The target was tRNA-specific adenosine deaminase 2 from Pancrustacea.

Target sequence: MEKKEEFMEAAFEQAREALAAGEVPVGCVFVYRDKVIARGRNSVNETHNATRHAEMNCVDGTLVWCRERGEDHCAVFRNVSVYVTVEPCGMCADALGQLGVSDLVFGCSNDRFGGCGSVVDVPKLYGHQYAIEKGVRAGDAVHLLKEFYKGENPNAPTDKAKRKT

Starting minibinder sequence: QSLLKKIWVRFFKFFILFIKIFIKRNGKDDDEEIKAVIKKGEDLLKKFEEDPGVKDTEELIKYEIDFSKLLAKLAKISPELKDIIYNRPFH

Structure prediction before any mutation:
């Protein structure tokens, strides 16, 4: 569907911005009534706050969007579709479920913290009802992550200081 | 209590749980310095959960900052925890 492709591309735009900012390249958008109402990228390192995952930045953006328009955030969240480039961690998977989002579309799996089946299935554990579509552009998501872990700079293989240990 | 508070209470519960699982899997669950910081995190979470004054974003941000400081302490103790906490690894 062309709309879904647009929304997933918007999430990837956020992931590329995260990569350029030296963050793990995860991007997310929240969609309400066929419009992107919040965009978020990973900002953990720049804020020194481990809770600033792309999904949570979108939650905050949606709350601002609702406040600016006098919309009831509970009602808005229940009609939000979430597009994120990497499987939400267990924390974010539960947050989305408590908010009552309509559905979740994600790219590649999250083997360390994946909360939608890779490490734990938080929606199943807590009875969250949102529909899940996974593997959407998973190869593109993996490519961005590999670029991040290859070096500090996207497409700059000349002098890399960023290494484990 | 507000929906946002309920979300953040479970968010931090999961965060602490994932850290404890990682510590156990990597044989660090007997490290006294790590255990002490985790205990402080659990105490802070209990205080947050029981605090009737947390009603809006400003009070939530204060607890978010305090949790971030505790996570930063863990990251200083253990390079592996630093990686888990800040770099959201996949694989």
């Amino acid at each position: 569907m062309e709309k879904k492709e647009e929304f997933m591309e918007a999430a990837f735009e956020q992931a590329r911005e995260a990569l350029a900012a030296g963050e793990v390249p995860v991007g997310c958008v929240f969609v309400y009534r066929d419009k992107v109402i919040a965009r978020g990228r990973n900002s953990v390192n720049e804020t020194h706050n481990a809770t600033r995952h792309a999904e949570m930045n979108c939650v905050d953006g949606t709350l601002v969007w609702c406040r600016e328009r006098g919309e009831d955030h509970c009602a808005v969240f229940r009609n939000v579709s979430v597009y994120v480039t990497v499987e939400p961690c267990g924390m974010c998977a539960d947050a989305l479920g408590q908010l009552g989002v309509s559905d979740l579309v994600f790219g590649c799996s999250n083997d360390r913290f994946g909360g939608c089946g890779s490490v734990v299935d938080v929606p199943k554990l807590y009875g969250h009802q949102y529909a899940i579509e996974k593997g959407v552009r998973a190869g593109d998501a993996v490519h961005l992550l590999k670029e991040f872990y290859k070096g500090e700079n996207p497409n700059a293989p000349t002098d890399k200081a960023k290494r484990k240990t | 209590q507000s929906l946002l508070k309920k979300i953040w209470v479970r968010f931090f519960k999961f965060f602490i749980l994932f850290i404890k699982i990682f510590i156990k899997r990597n044989g660090k669950d007997d490290d006294e310095e790590i255990k002490a910081v985790i205990k402080k995190g659990e105490d802070l979470l209990k205080k947050f959960e029981e605090d009737p004054g947390v009603k809006d974003t400003e009070e939530l941000i204060k607890y978010e900052i305090d949790f971030s400081k505790l996570l930063a302490k863990l990251a200083k103790i253990s390079p592996e925890l630093k990686d888990i906490i800040y770099n959201r690894p996949f694989h």

Every structure and every effect on binding described here was computed, and none was measured experimentally.

The first variant combined R10H and I84L. In binder helix 1, Arg10 had formed a salt bridge with target Asp94 and rested against Gln98 and Tyr126, while Ile84 in helix 4 had touched target Phe113. The variant came out behind in the prediction, so the starting design remained the current lead. No reliable binding pose emerged. Histidine, shorter than arginine and mostly neutral, probably could not sustain the salt bridge, although I84L may also have contributed.

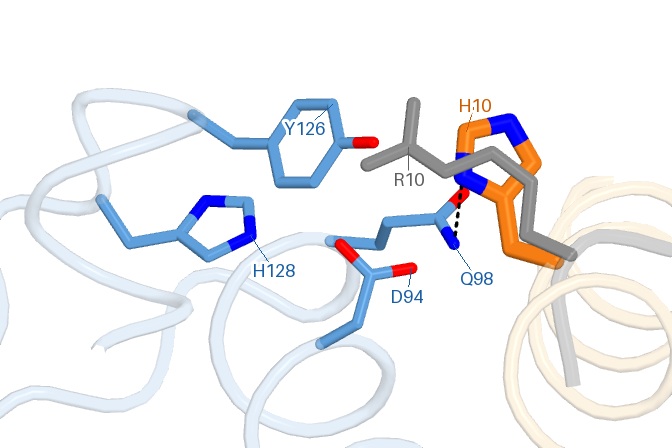
R10H with target Asp94, Gln98, Tyr126 and His128, showing the old side chain in gray, the new one in orange and target residues in blue. Only one of the repeated predictions is pictured each time, with dashes for its possible hydrogen bonds; only those that persist from model to model count as bonds in the text.

L4V and F11T both altered helix 1, where Leu4 had contacted target Leu63 and Phe11 had lain against target Thr51, Met56 and Met91. The prediction put this pair behind the current lead, and it was dropped. The binder could not be placed with confidence. Both mutations shortened nonpolar side chains, which plausibly left this largely hydrophobic surface poorly covered.

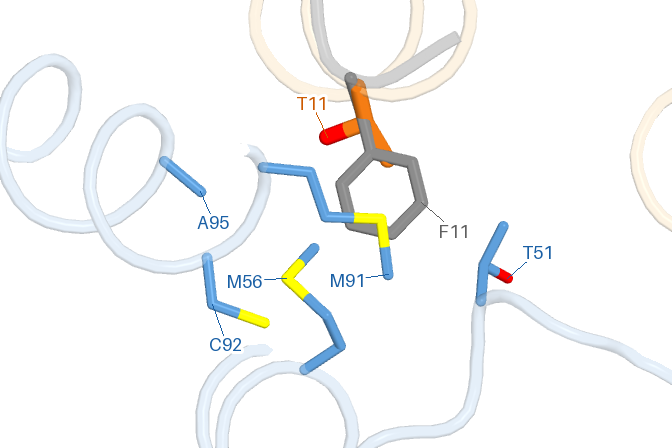
F11T with target Thr51, Met56, Met91, Cys92 and Ala95.

P79E in helix 4 and H91Q at the binder's C terminus replaced residues with no consistent target contact. This variant came out ahead and became the current lead. Binder Gln91 now met target Arg112, whereas Glu79 sat near the similarly charged target Asp159. Binder Glu64, Leu71 and Phe90 gained packing against target Thr51, Ala50 and Val142, respectively, and binder Asn87 lost a backbone hydrogen bond to target Tyr149. The added packing may have outweighed any repulsion, but neither mutation was tested alone.

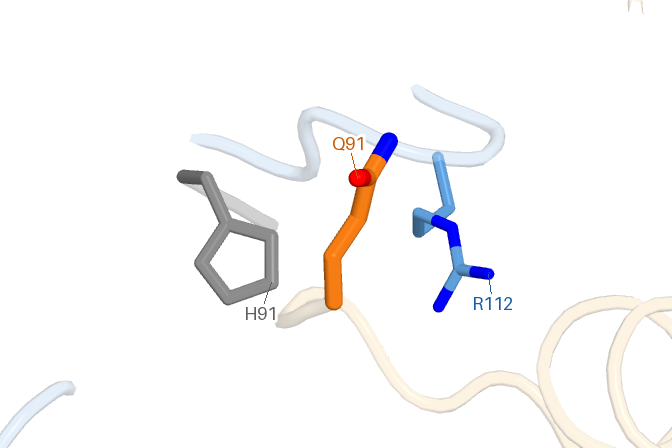
H91Q beside target Arg112, with the old binder superimposed on the new pose.

Y86L removed a helix 4 aromatic ring that had leaned on target Val44. The result was about level with the current lead, and Tyr86 was retained. Leucine only grazed target Val24, Asn42, Val44 and Asn45, and binder Leu71 lost its contact with target Ala50. The tyrosine's packing therefore seemed to add little to predicted binding.

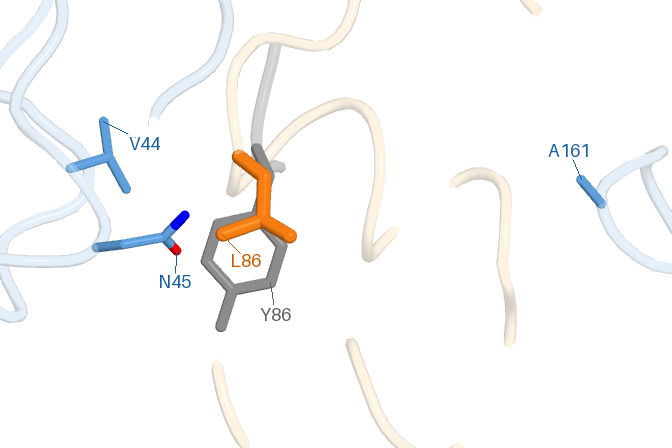
Y86L with target Val44, Asn45 and Ala161.

T57R in helix 3 was paired with E80L in helix 4. Thr57 had lacked a regular partner, and Glu80 had only brushed target Arg112. In the prediction the pair moved far ahead, and both mutations were carried forward. Arg57 formed a salt bridge with target Asp60 and lay against Leu63, despite the nearby positive charge of target Arg52. Leu80 made no lasting contact, and packing was lost from binder Trp8 and Glu64 to target Thr51 and from binder Leu71 to target Ala50. Arginine's long reach and charged tip offered the likeliest explanation, though removing the glutamate could also have helped.

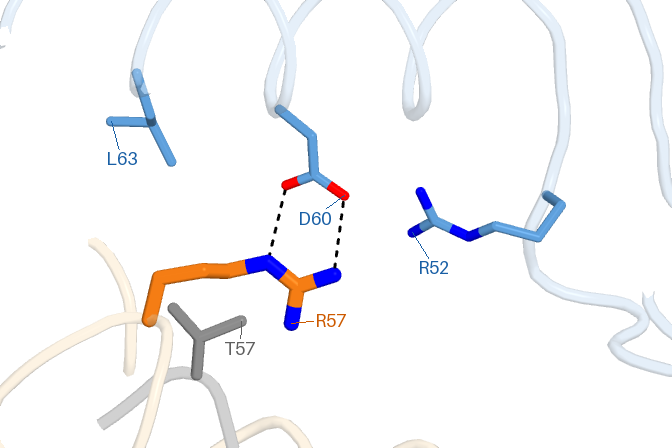
T57R with target Arg52, Asp60 and Leu63.

The next variant carried F14L and S68R. Phe14 in helix 1 had covered target Met91, Asp94 and Tyr126, and Ser68 in helix 3 had touched target Asn49. It fell behind the current lead and was set aside. Leu14 no longer reached target Tyr126, while Arg68 lay along target His48 and Asn49. Extra packing by binder Trp8, Arg10 and Phe18 did not compensate. Either the lost aromatic contact or the bulkier residue at position 68 could have been responsible.

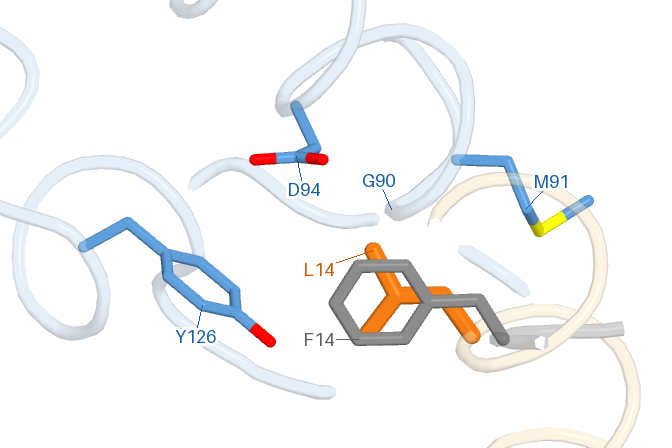
F14L with target Gly90, Met91, Asp94 and Tyr126.

F11H changed only the helix 1 ring seated on target Thr51, Met56 and Met91. The prediction placed it far behind, and Phe11 stayed. His11 touched the same residues, and binder Trp8 and Phe15 even gained contact with target Thr51. The loss thus probably reflected chemistry: a polar imidazole is costly to bury beside methionines, which pair well with a nonpolar ring.

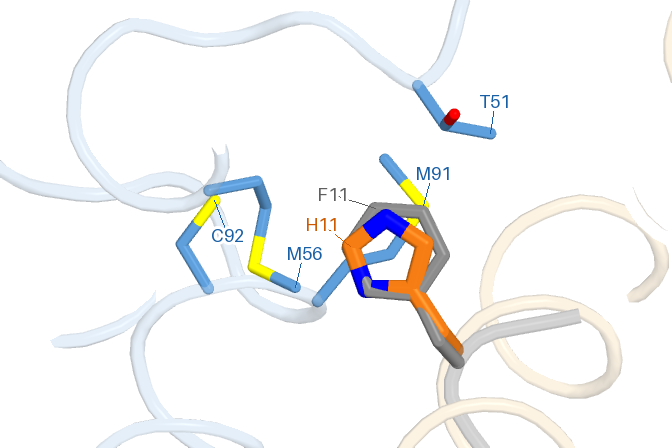
F11H with target Thr51, Met56, Met91 and Cys92.

S68A and F90M replaced the helix 3 serine next to target Asn49 and a tail phenylalanine that had rested on target Leu145 and Tyr149. Together they came out ahead and were adopted. Ala68 kept the Asn49 contact, while Met90 found no stable partner. Binder Phe15 and Phe67 gained packing against target Thr51, as did binder Phe18 against target Gly90. A small, helix-favoring alanine may have helped the helices settle onto the target, but its effect could not be separated from that of F90M.

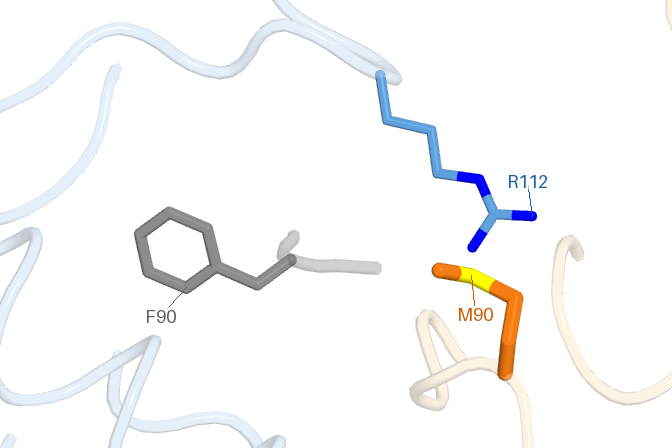
F90M and target Arg112, with the old binder superimposed on the new pose.

I7M and F11M introduced methionines into helix 1. Ile7 had contacted target Ala95, Gln98 and Leu99, and Phe11 by now touched target Cys92 as well as Thr51, Met56 and Met91. This variant finished behind the current lead and was not kept. Met7 preserved its predecessor's contacts, but Met11 missed target Cys92. Among other rearrangements, binder Phe18 moved from target Gly90 and Met91 to Phe113. A flexible chain may have filled the site less well than the flat Phe11 ring, although I7M could have shared the blame.

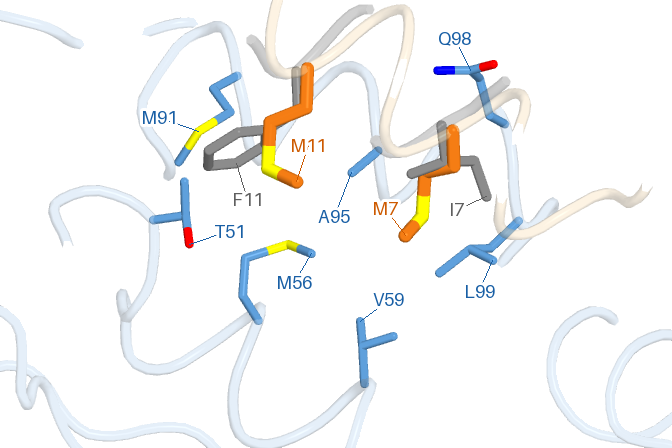
F11M and I7M with target Thr51, Met56, Val59, Met91, Ala95, Gln98 and Leu99.

F12L in helix 1 and Y86T in helix 4 removed rings, the former from target Thr51 and the latter from target Val44 and Ala50. The prediction was essentially unchanged, and neither mutation was retained. Leu12 scarcely reached Thr51, and Thr86 had no persistent contact. Binder Asn87 picked up target His53, while binder Phe67 lost target Thr51. Both replaced rings appeared dispensable, consistent with the earlier Y86L result.

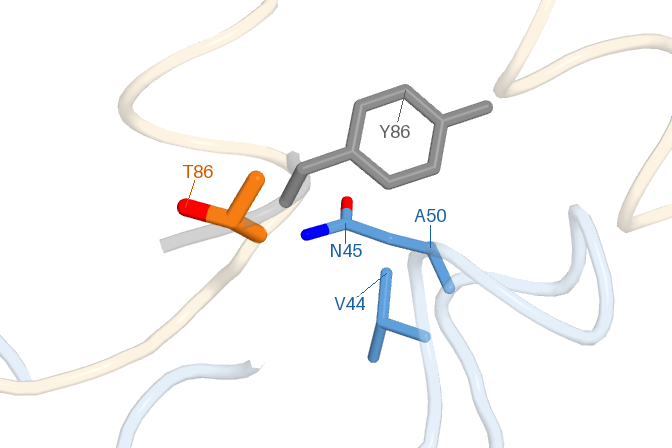
Y86T with target Val44, Asn45 and Ala50.

E59Q was tested with N87R. Glu59 in helix 3 had no regular target contact, and Asn87 in the tail had lightly touched target Val24, Phe113 and Tyr149. The variant came out roughly even, leaving the current lead in place. Gln59 remained unengaged, but Arg87 hydrogen-bonded to target His53 and lay against Phe113. Target Glu152 also gained a salt bridge with binder Arg88 and packing from binder Pro89. The contacts did not explain why these additions brought no predicted benefit.

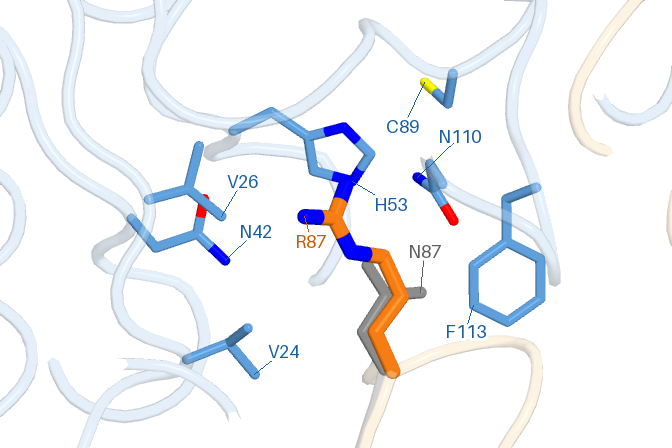
N87R with target Val24, Val26, Asn42, His53, Cys89, Asn110 and Phe113.

E64L replaced a helix 3 glutamate that had hydrogen-bonded to target Asn49 and Thr51 and formed a salt bridge with Arg52. It landed far behind in the prediction and was discarded. Leu64 held no consistent contact and the pose shifted, bringing binder Arg57 near the like charge of target Arg67. Binder Trp8, Phe15 and Phe18 lost contact with target Val59, Thr51 and Met91, respectively. The carboxylate had probably anchored the binder to this polar loop through bonds that leucine cannot form.

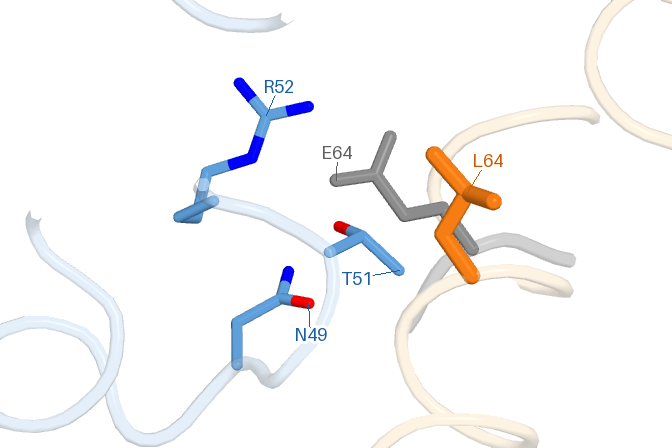
E64L with target Asn49, Thr51 and Arg52.

Another variant joined F18L with R88F. Phe18 in helix 1 had sat on target Gly90 and Met91, and Arg88 in the tail had made only glancing contact with target Arg112 and Tyr149. It came out neither clearly ahead nor behind and was not adopted. Leu18 switched to target Phe113, and Phe88 met target His53 and Phe113. Binder Pro89 engaged target Val24 and Tyr149, and binder Met90 reached target Arg112. Gains in the tail may have offset a loss in helix 1, or both changes may have mattered little.

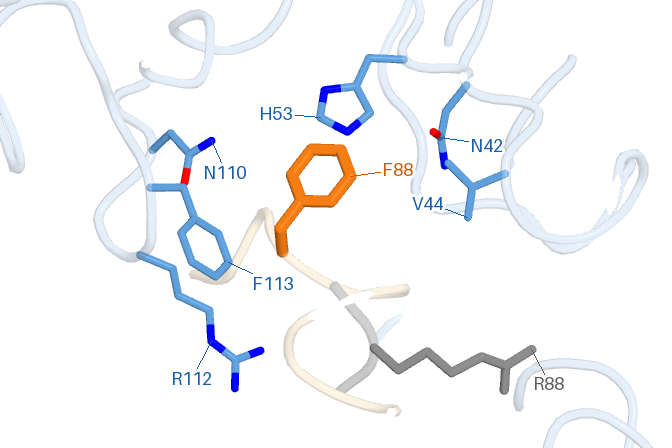
R88F with target Asn42, Val44, His53, Asn110, Arg112 and Phe113, with the old binder superimposed on the new pose.

R10L and F11V changed neighbors in helix 1. Arg10 had paired with target Asp94 and touched Gln98 and Tyr126, while Phe11 had contacted target Thr51, Met56, Met91 and Cys92. The prediction left this variant far behind, and the current lead stood. No dependable pose was obtained. Losing the salt bridge and the ring together probably undermined the center of the interface, in line with earlier variants at these positions.

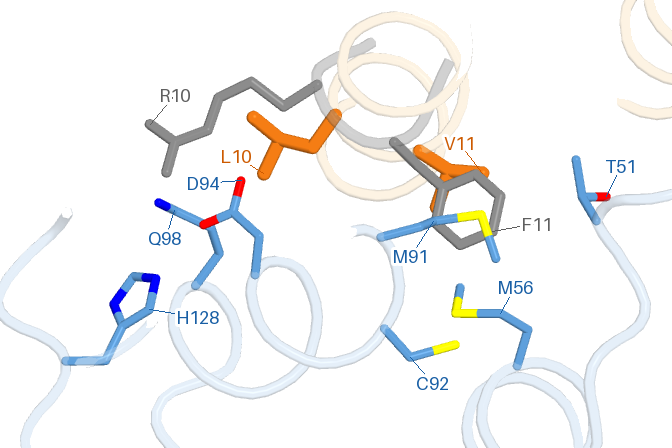
F11V and R10L with target Thr51, Met56, Met91, Cys92, Asp94, Gln98 and His128.

I7V trimmed a carbon from the helix 1 side chain facing target Ala95, Gln98 and Leu99. It came out ahead in the prediction and was kept. Val7 retained the same partners. Binder Leu3 and Leu4 gained contact with target Leu99 and His73, respectively, while binder Phe12 lost target Thr51. The smaller side chain may have let the start of the helix sit closer to the target.

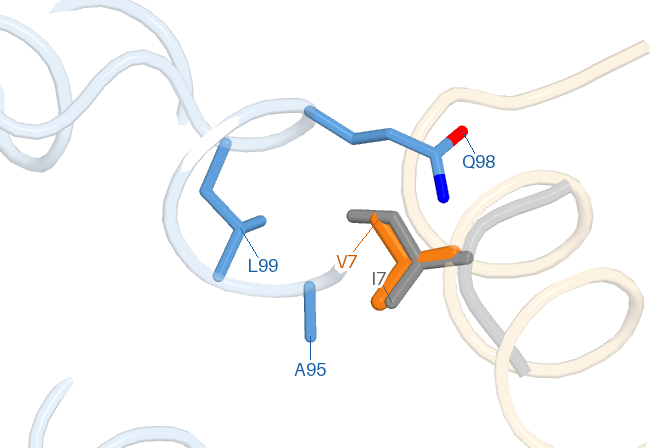
I7V with target Ala95, Gln98 and Leu99.

This variant was the best design overall, carrying I7V, T57R, S68A, P79E, E80L, F90M and H91Q. It came out far ahead of the starting design in the prediction, with a confidently modelled interface.

Final sequence: QSLLKKVWVRFFKFFILFIKIFIKRNGKDDDEEIKAVIKKGEDLLKKFEEDPGVKDREELIKYEIDFAKLLAKLAKISELLKDIIYNRPMQ

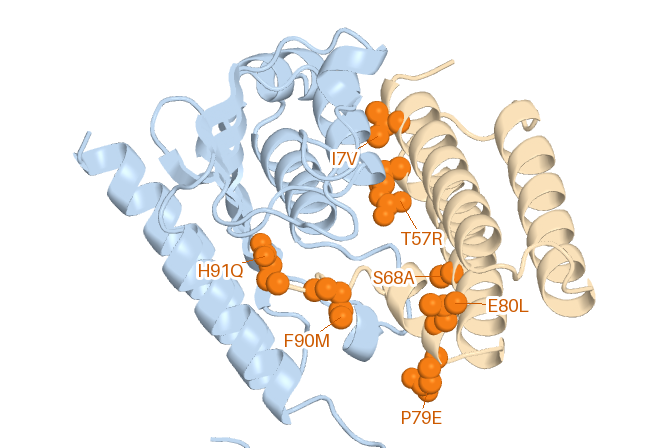
The final complex, with the target in pale blue, the binder in pale orange and side chains that differ from the start as orange spheres.

The predictions favored a hydrophobic face on binder helix 1, laid across target Met56, Met91, Ala95 and Leu99. Phenylalanine was preferred at binder position 11, supported by Trp8, Phe14 and Phe15, with a compact valine at position 7. Around this core they favored complementary charges: binder Glu64 against target Asn49, Thr51 and Arg52 and, on the evidence of paired mutations, binder Arg10 against target Asp94 and binder Arg57 against target Asp60. A small residue appeared to suit binder position 68, whereas positions 12, 18, 59 and 86 to 88 tolerated the substitutions tried without improvement. The predictions argued most clearly against a polar ring at position 11 and a nonpolar replacement for Glu64. Less directly, they argued against a nonaromatic residue at position 11, the loss of Arg10, and shrinking Phe14 while enlarging position 68.